# Designing a nanobody against Csm2

The target is the type III-A CRISPR-associated protein Csm2 from Haliscomenobacteraceae.

Target sequence: MAYQRQKRGQNEHIQVPDFQKTWIQEGIKGDAITFAEKLGEKLAQERFTTSQIRNFYGELKRIQLKGIASHKSAFHLLRPKLAYAAKRAEKSGGRGANRFKDEIFKAHQAVNIDENGFEDRFQNFCDLCEAILAFHKASGGKD

Starting nanobody, numbered sequentially along the chain: DVQLVESGGGLVQPGGSLRLSCAASESISSDVIMAWYRQGPGEQRELVAVIFSRGITYYADSVKGRFTISRDNAKNMVYLLMSNLRPEDTAVYYCNRFGEPPWGQGTQVTVSS

Modelled complex:
């Protein structure tokens, strides 16, 4: 119960810090981890499920393992796939899927995959997504 | 389930150093996020350090610059190197798969003159 106690608040107003593209451009810092923590909590509160975020992360891990330089089209396709998934999730009443989509779109755009240095920015993007998934699960996100 | 056993705690003077160890009962995948937590007397358990799957680390502000988390997947070990220890670092330290029960017994660190 120890870690979960600082995140407990069934009607608590969770404020998610603004995304900063410098996390993707320059590297993950402590404020990015705080963002991931608060976003993960908010997503759980808004009933975004662990299976939804895990499906997205599974696609991302495949690109990471096979190499982003030869899989740029798969990276581009993450956006329409996420938009479609968010639209379907609206029918079950969860606001979290749109929140996740909106934040991920900002991070995805910051990778700027057609410019020099995209491999490092892609790795930072993956690190941010991993942190969001971890904190969402730690906040009691359901499958 | 993987069992985690903490060790390496002890009594140390302020400014001293300790290395805590976390032994896993079986191989831990490199994509498992590992963390150290601590719980001081009468306090809630708090996050100290995290190591993510790609080796990126995160530290609580209270320990940043003084503590280093690392892992050795070949030995199924996670470490916490603690330097420049302060009395406020006195706590039972726990190694954990980031946020997931069960918790081990922990290892006591006492910083006292």
């Amino acid at each position: 119960m120890a870690y979960q106690r600082q995140k407990r608040g069934q009607n608590e107003h969770i404020q998610v810090p603004d995304f900063q593209k410098t996390w993707i451009q320059e590297g993950i810092k402590g404020d990015a981890i705080t963002f991931a923590e608060k976003l993960g909590e908010k997503l759980a509160q808004e009933r975004f499920t662990t299976s939804q975020i895990r499906n997205f992360y599974g696609e991302l891990k495949r690109i990471q393992l096979k190499g982003i330089a030869s899989h740029k089209s798969a990276f581009h396709l993450l956006r329409p796939k996420l938009a479609y998934a968010a639209k379907r999730a609206e029918k079950s009443g969860g606001r979290g899927a749109n929140r996740f989509k909106d934040e991920i779109f900002k991070a995805h755009q910051a990778v700027n995959i057609d410019e020099n240095g995209f491999e490092d920015r892609f790795q930072n993007f993956c690190d941010l997504c991993e942190a969001i998934l971890a904190f969402h699960k730690a906040s009691g996100g359901k499958d | 389930d993987v069992q985690l056993v903490e060790s390496g705690g002890g009594l140390v003077q302020p400014g001293g150093s300790l290395r805590l160890s976390c032994a896993a009962s079986e191989s831990i995948s490199s994509d498992v996020i590992m963390a150290w937590y601590r719980q001081g007397p009468g306090e809630q358990r708090e996050l100290v350090a995290v190591i993510f799957s790609r080796g990126i680390t995160y530290y609580a502000d209270s320990v940043k610059g003084r503590f280093t988390i690392s892992r050795d997947n070949a030995k199924n070990m996670v470490y916490l190197l603690m330097s420049n220890l302060r009395p406020e670092d006195t706590a039972v330290y726990y190694c954990n798969r980031f946020g997931e029960p069960p918790w081990g017994q922990g290892t006591q660190v006492t910083v006292s003159s």

Every structure and binding outcome here comes from computation, and none has been measured.

## Trial 1: S53I and Y58I

Both substitutions fall in CDR2 of the starting design, the first reference. Binder S53 makes side-chain and backbone hydrogen bonds to target E130, while binder Y58 packs against target G30 and I33.

In a word, the predicted binding is worse. The variant has no reliable placement on the target. Isoleucine lacks both the serine hydroxyl and the broad tyrosine ring, and either loss could be responsible.

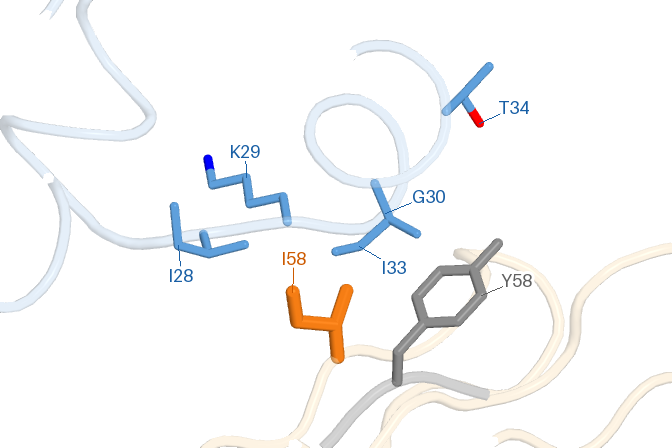
Y58I is shown near target G30, I33 and T34, with the old side chain gray, the new one orange and target residues blue. Each close-up shows one of several predicted models, with close polar atoms joined by dashes; the text follows the consensus of the predictions, so the two can differ.

## Trial 2: S53W

This substitution changes only binder S53, the small hydrogen-bonding partner of target E130.

S53W makes the nanobody a weaker predicted binder than the reference, and its position becomes uncertain. Tryptophan probably cannot reproduce the short hydrogen bond from a serine hydroxyl to a carboxylate, and its bulk may add crowding.

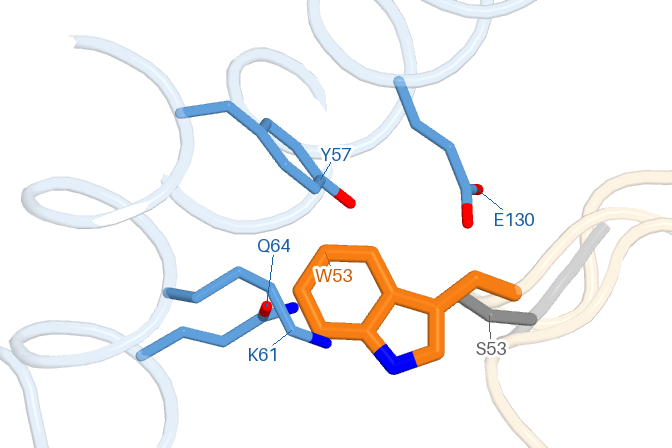
S53W is laid onto the reference pose beside target Y57, K61, Q64 and E130.

## Trial 3: F52H

Binder F52, in CDR2, rests against target I33, E130 and A131.

Computationally, the F52H variant binds less favorably than the reference. No dependable binding geometry emerges. Histidine keeps a flat ring but is smaller and more polar, so it probably suits the nonpolar surfaces of target I33 and A131 less well.

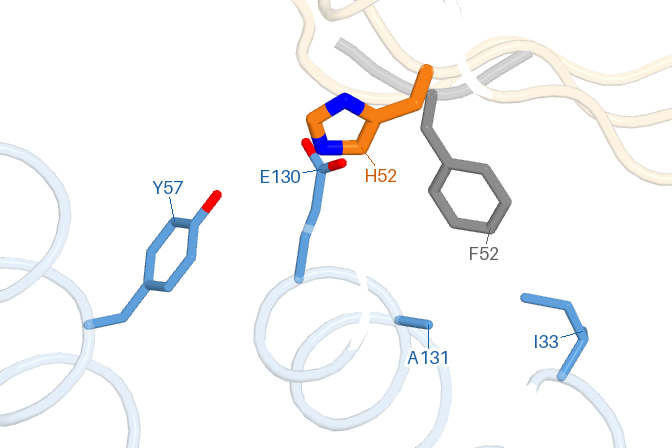
F52H is overlaid on the reference pose among target I33, Y57, E130 and A131.

## Trial 4: I56V

Binder I56, also in CDR2, packs against target D127. Valine shortens it by one carbon.

The I56V variant is predicted to perform about on par with the reference. V56 touches target I33 instead of D127, so one modest packing contact may simply be traded for another. The starting design remains the reference.

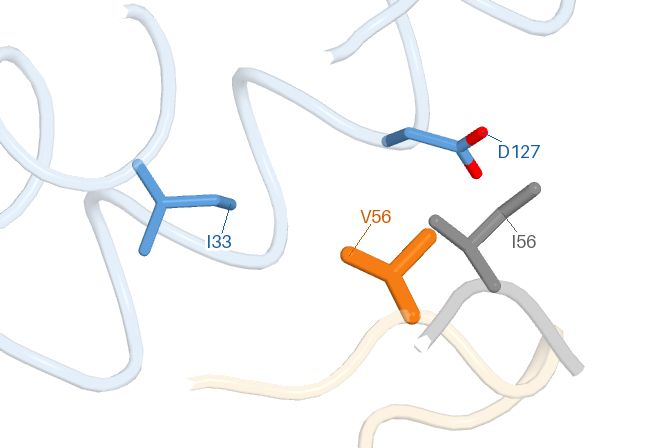
I56V is shown with target I33 and D127.

## Trial 5: F52Y

This substitution adds a hydroxyl to binder F52, the ring that lies against target I33, E130 and A131.

Predicted affinity declines from the reference, and the complex cannot be modelled with confidence. Histidine and tyrosine both bring polar atoms to this position, which suggests that the site prefers a wholly nonpolar ring. Burying a hydroxyl is costly unless it finds a hydrogen-bonding partner.

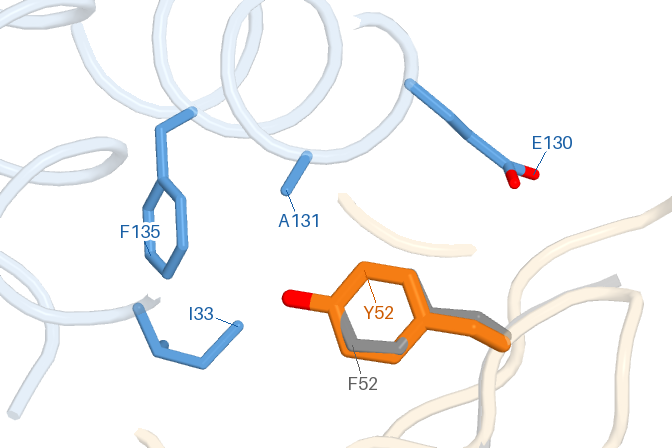
F52Y is shown among target I33, E130, A131 and F135.

## Trial 6: R54N

Binder R54, in CDR2, forms a salt bridge with target D127. It also packs against target Q123 and hydrogen-bonds to it.

The predicted verdict on R54N is that it binds worse than the reference. Its orientation on the target is unresolved. Asparagine can form hydrogen bonds, but it is short and neutral, and the missing reach and charge are plausible causes.

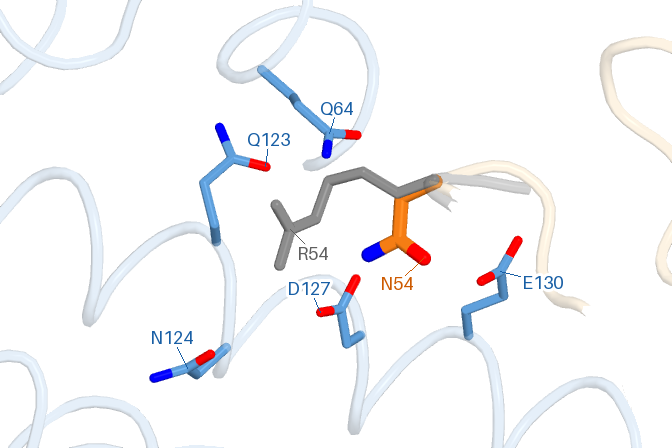
R54N is superimposed on the reference pose near target Q123, N124, D127 and E130.

## Trial 7: I33Y

The binder's own I33, in CDR1, packs against target E130.

I33Y renders the binder less potent than the reference in the prediction, with no trustworthy arrangement of the two proteins. A long aromatic side chain may fit poorly where compact isoleucine sits, and could disturb the neighboring hydrogen bonds to target E130.

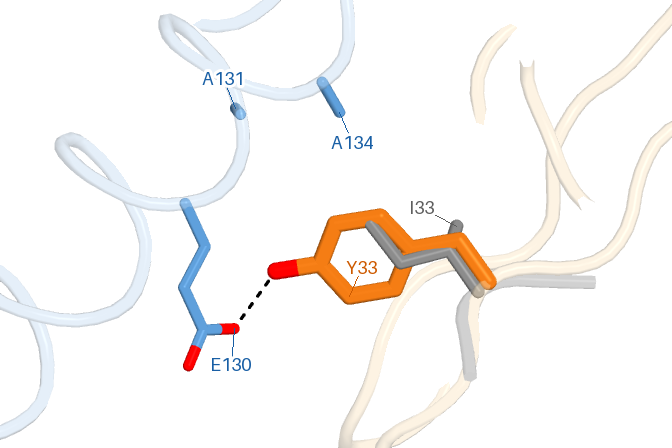
I33Y is shown beside target E130, A131 and A134.

## Trial 8: R54K

Lysine preserves the positive charge of binder R54, which pairs with target D127 and hydrogen-bonds to target Q123.

In computation, R54K compares unfavorably with the reference. The variant settles into no clear binding mode. Charge alone therefore seems insufficient. Arginine's flat guanidinium group can donate hydrogen bonds to several partners over a wide span, an arrangement that neither lysine nor asparagine duplicates.

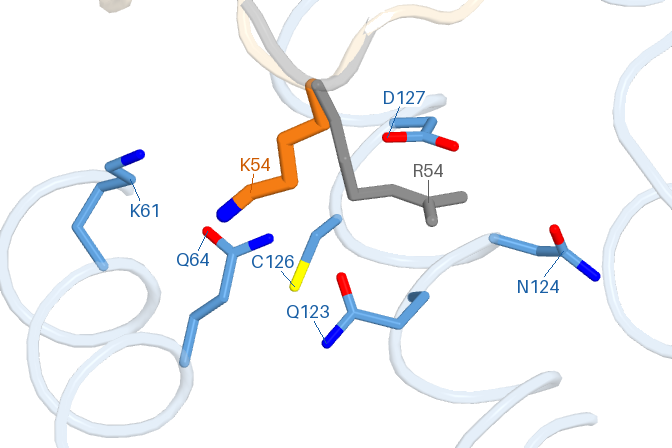
R54K is laid onto the reference pose near target Q64, Q123, N124 and D127.

## Trial 9: I33K, R54L and E100I

These substitutions span all three binding loops. Binder I33 packs against target E130, binder R54 engages target Q123 and D127, and binder E100, in CDR3, forms a salt bridge with target K137.

This variant is expected to perform worse than the reference, and its placement is doubtful. The nonpolar replacements can form neither salt bridge, and a lysine near target E130 evidently does not compensate. Losing R54 may be explanation enough, so the result says little about the other positions.

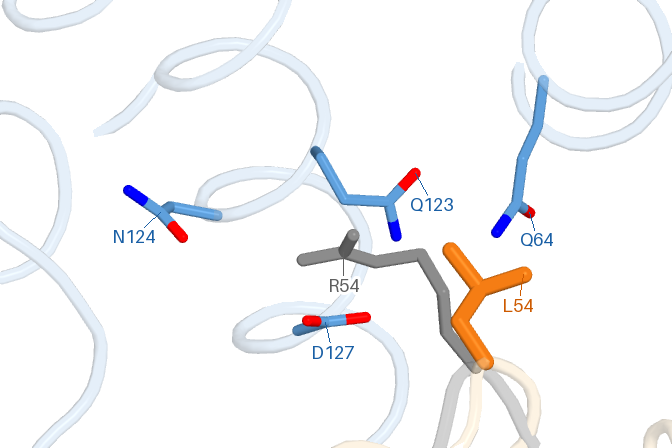
R54L is shown with target Q64, Q123, N124 and D127.

## Trial 10: S53G

Glycine removes the side chain of binder S53, whose hydroxyl and backbone both hydrogen-bond to target E130.

Modelled affinity falls below that of the reference, and no convincing complex forms. Crowding cannot explain this result, because glycine is smaller than serine. The loss shared by glycine, isoleucine and tryptophan is the hydroxyl, which points to its hydrogen bond as the important feature. Glycine may also loosen the loop.

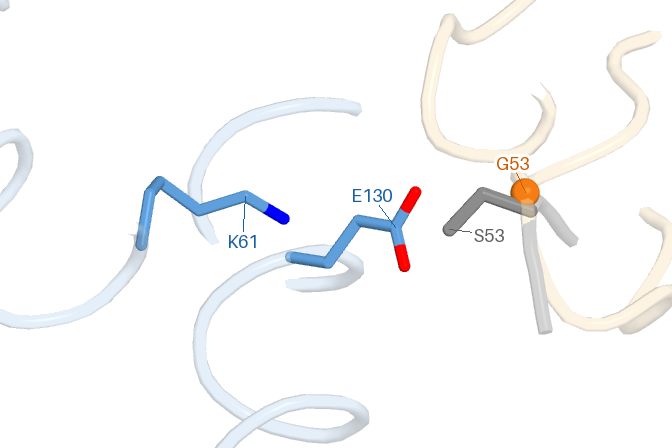
S53G is shown near target K61 and E130.

## Trial 11: D31E, F52Y and R54E

Binder D31, in CDR1, only grazes target E130. Binder F52 packs against target I33, E130 and A131, and binder R54 interacts with target Q123 and D127.

Taken together, the substitutions give far worse predicted binding than the reference. The docking is unreliable. F52Y is already unfavorable alone, and R54E probably turns attraction to target D127 into repulsion. The contribution of D31E cannot be separated from these effects.

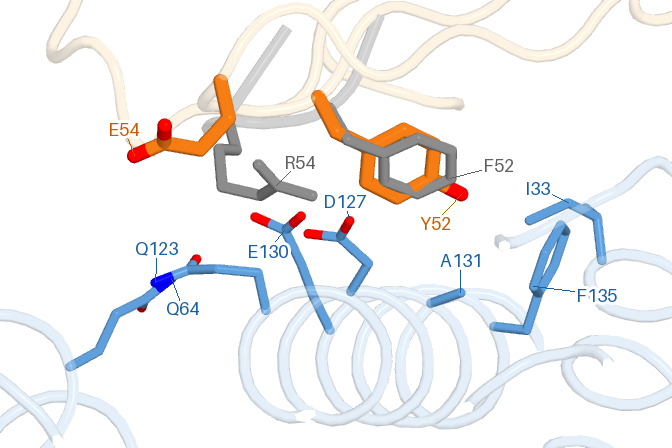
F52Y and R54E are overlaid on the reference pose with target I33, Q123, D127, E130, A131 and F135.

## Trial 12: Y58S and E100L

Binder Y58 lies against target G30 and I33, while binder E100 pairs with target K137.

The two substitutions leave the nanobody a less potent predicted binder than the reference, without a well-defined position. Serine gives up the ring's packing surface and leucine gives up the charge. Both losses are plausible causes, but neither is tested alone.

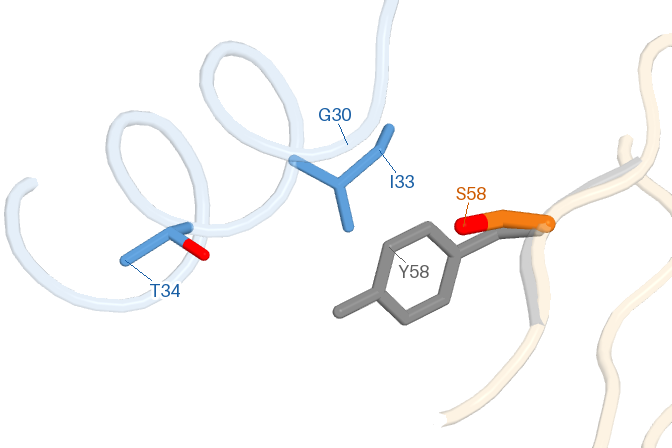
Y58S is superimposed on the reference pose beside target G30, I33 and T34.

## Trial 13: G55N and I56L

These residues are neighbors in CDR2. Binder G55 has no persistent contact with the target, and binder I56 packs against target D127.

Computationally, the variant binds more favorably than the reference, and it becomes the new reference. N55 still makes no steady contact, but L56 touches target I28 as well as D127. Elsewhere, binder F52 gains packing against target F135, and binder Y58 now packs against and hydrogen-bonds to target E37.

Leucine branches farther from the backbone than isoleucine, which may help it reach target I28. The wider changes suggest that the whole loop seats better, although either substitution could cause this.

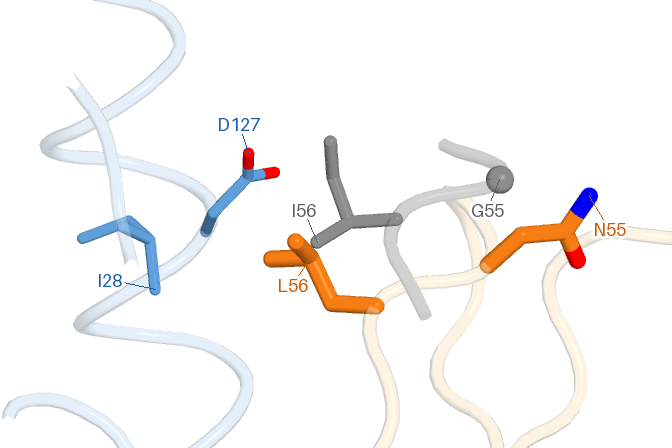
I56L and G55N are shown with target I28 and D127.

## Trial 14: V32A

Binder V32, in CDR1, makes no steady contact with the target.

The V32A variant is predicted to outperform the reference and replaces it, carrying N55 and L56 forward. A32 makes no steady contact either, so the contacts do not explain the gain. A smaller side chain might help CDR1 position the adjacent binder I33, but this is conjecture.

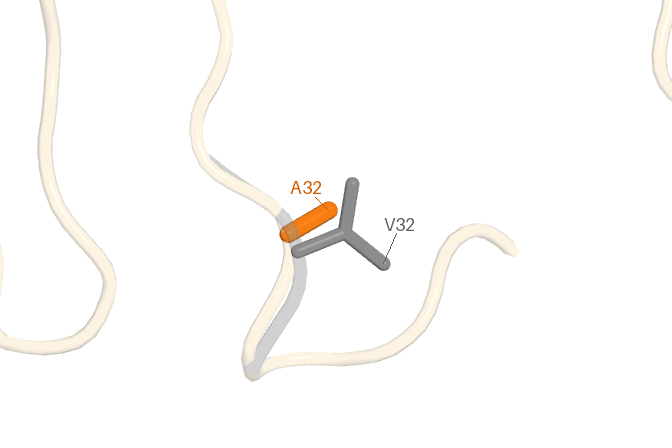
V32A is shown with no target residue close enough to be drawn.

## Trial 15: D31N, N55D and T57L

In the current reference, binder D31 brushes target K61 and E130. In CDR2, binder N55 has no lasting target contact, and binder T57 lightly touches target I33.

Predicted affinity improves, and the variant becomes the reference with all three substitutions. Neither N31 nor D55 contacts the target steadily, and L57 still only skims target I33. The contacts thus offer no clear explanation. Removing a negative charge near target E130 may ease repulsion, but no single substitution can be credited.

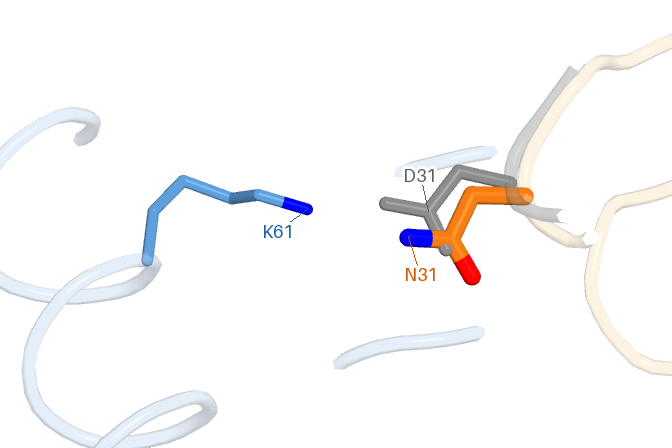
D31N is shown near target K61.

## Trial 16: I33L, L57I and F98K

Binder I33 packs against target E130, and binder L57 has marginal contact with target I33. Binder F98, in CDR3, covers target A134, F135 and A138.

The predicted binding is far worse than that of the reference, which is retained. The variant cannot be placed with any certainty. Putting a charged lysine against a nonpolar patch is the most obvious suspect, although the accompanying changes in side-chain branching may also contribute.

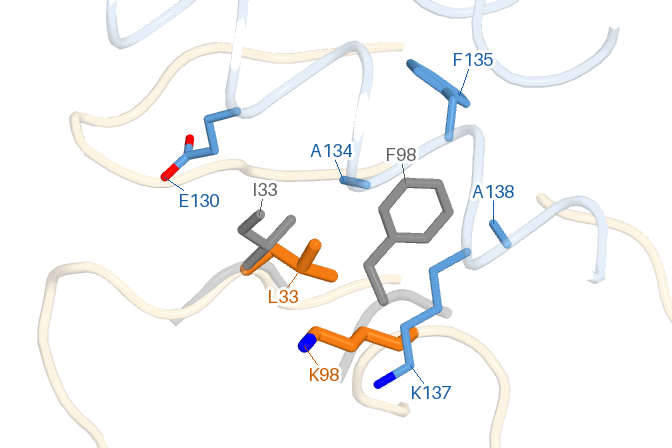
F98K and I33L are laid onto the reference pose with target E130, A134, F135, K137 and A138.

## The final design and what the target wants

The best design is that of trial 15, which differs from the start by D31N, V32A, G55D, I56L and T57L. Its predicted binding is far better than the starting design's, and its interface is modelled with confidence.

Final sequence: DVQLVESGGGLVQPGGSLRLSCAASESISSNAIMAWYRQGPGEQRELVAVIFSRDLLYYADSVKGRFTISRDNAKNMVYLLMSNLRPEDTAVYYCNRFGEPPWGQGTQVTVSS

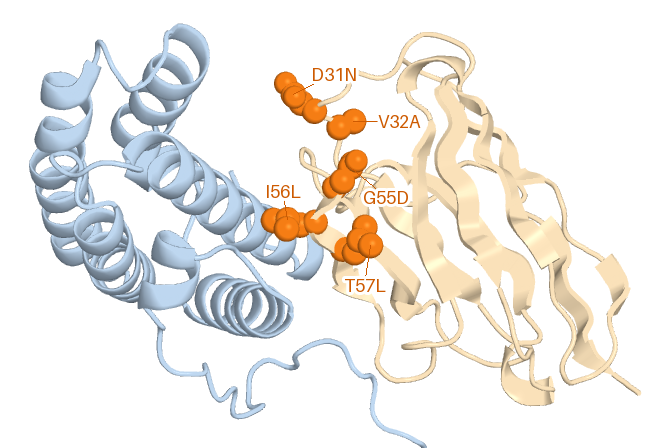
The final complex shows the target in pale blue, the binder in pale orange and the side chains that differ from the start as orange spheres.

The predictions favor a binder that matches the charged and nonpolar parts of a largely helical site. The best evidence comes from single substitutions. Binder position 53 favors serine for hydrogen bonding to target E130, and position 54 favors arginine for pairing with target D127 and packing against target Q123. Position 52 favors a nonpolar phenylalanine against target A131 and F135. At position 33, compact isoleucine is preferred to tyrosine beside target E130.

Other preferences are less certain because they rest on combined substitutions. Binder L56 supplies aliphatic packing against target I28 and D127. Binder Y58 lays its ring against target I33 and F135 and hydrogen-bonds to target E37. In CDR3, F98 covers target A134, F135 and A138, while E100 complements target K137.

The predictions argue against adding polarity to the phenylalanine sites, removing the hydroxyl at binder position 53, or replacing R54, even with lysine. They favor keeping this core and varying the residues around it, at binder positions 31, 32 and 55 to 57, where the computed gains arise even though most of these residues have little direct contact with the target.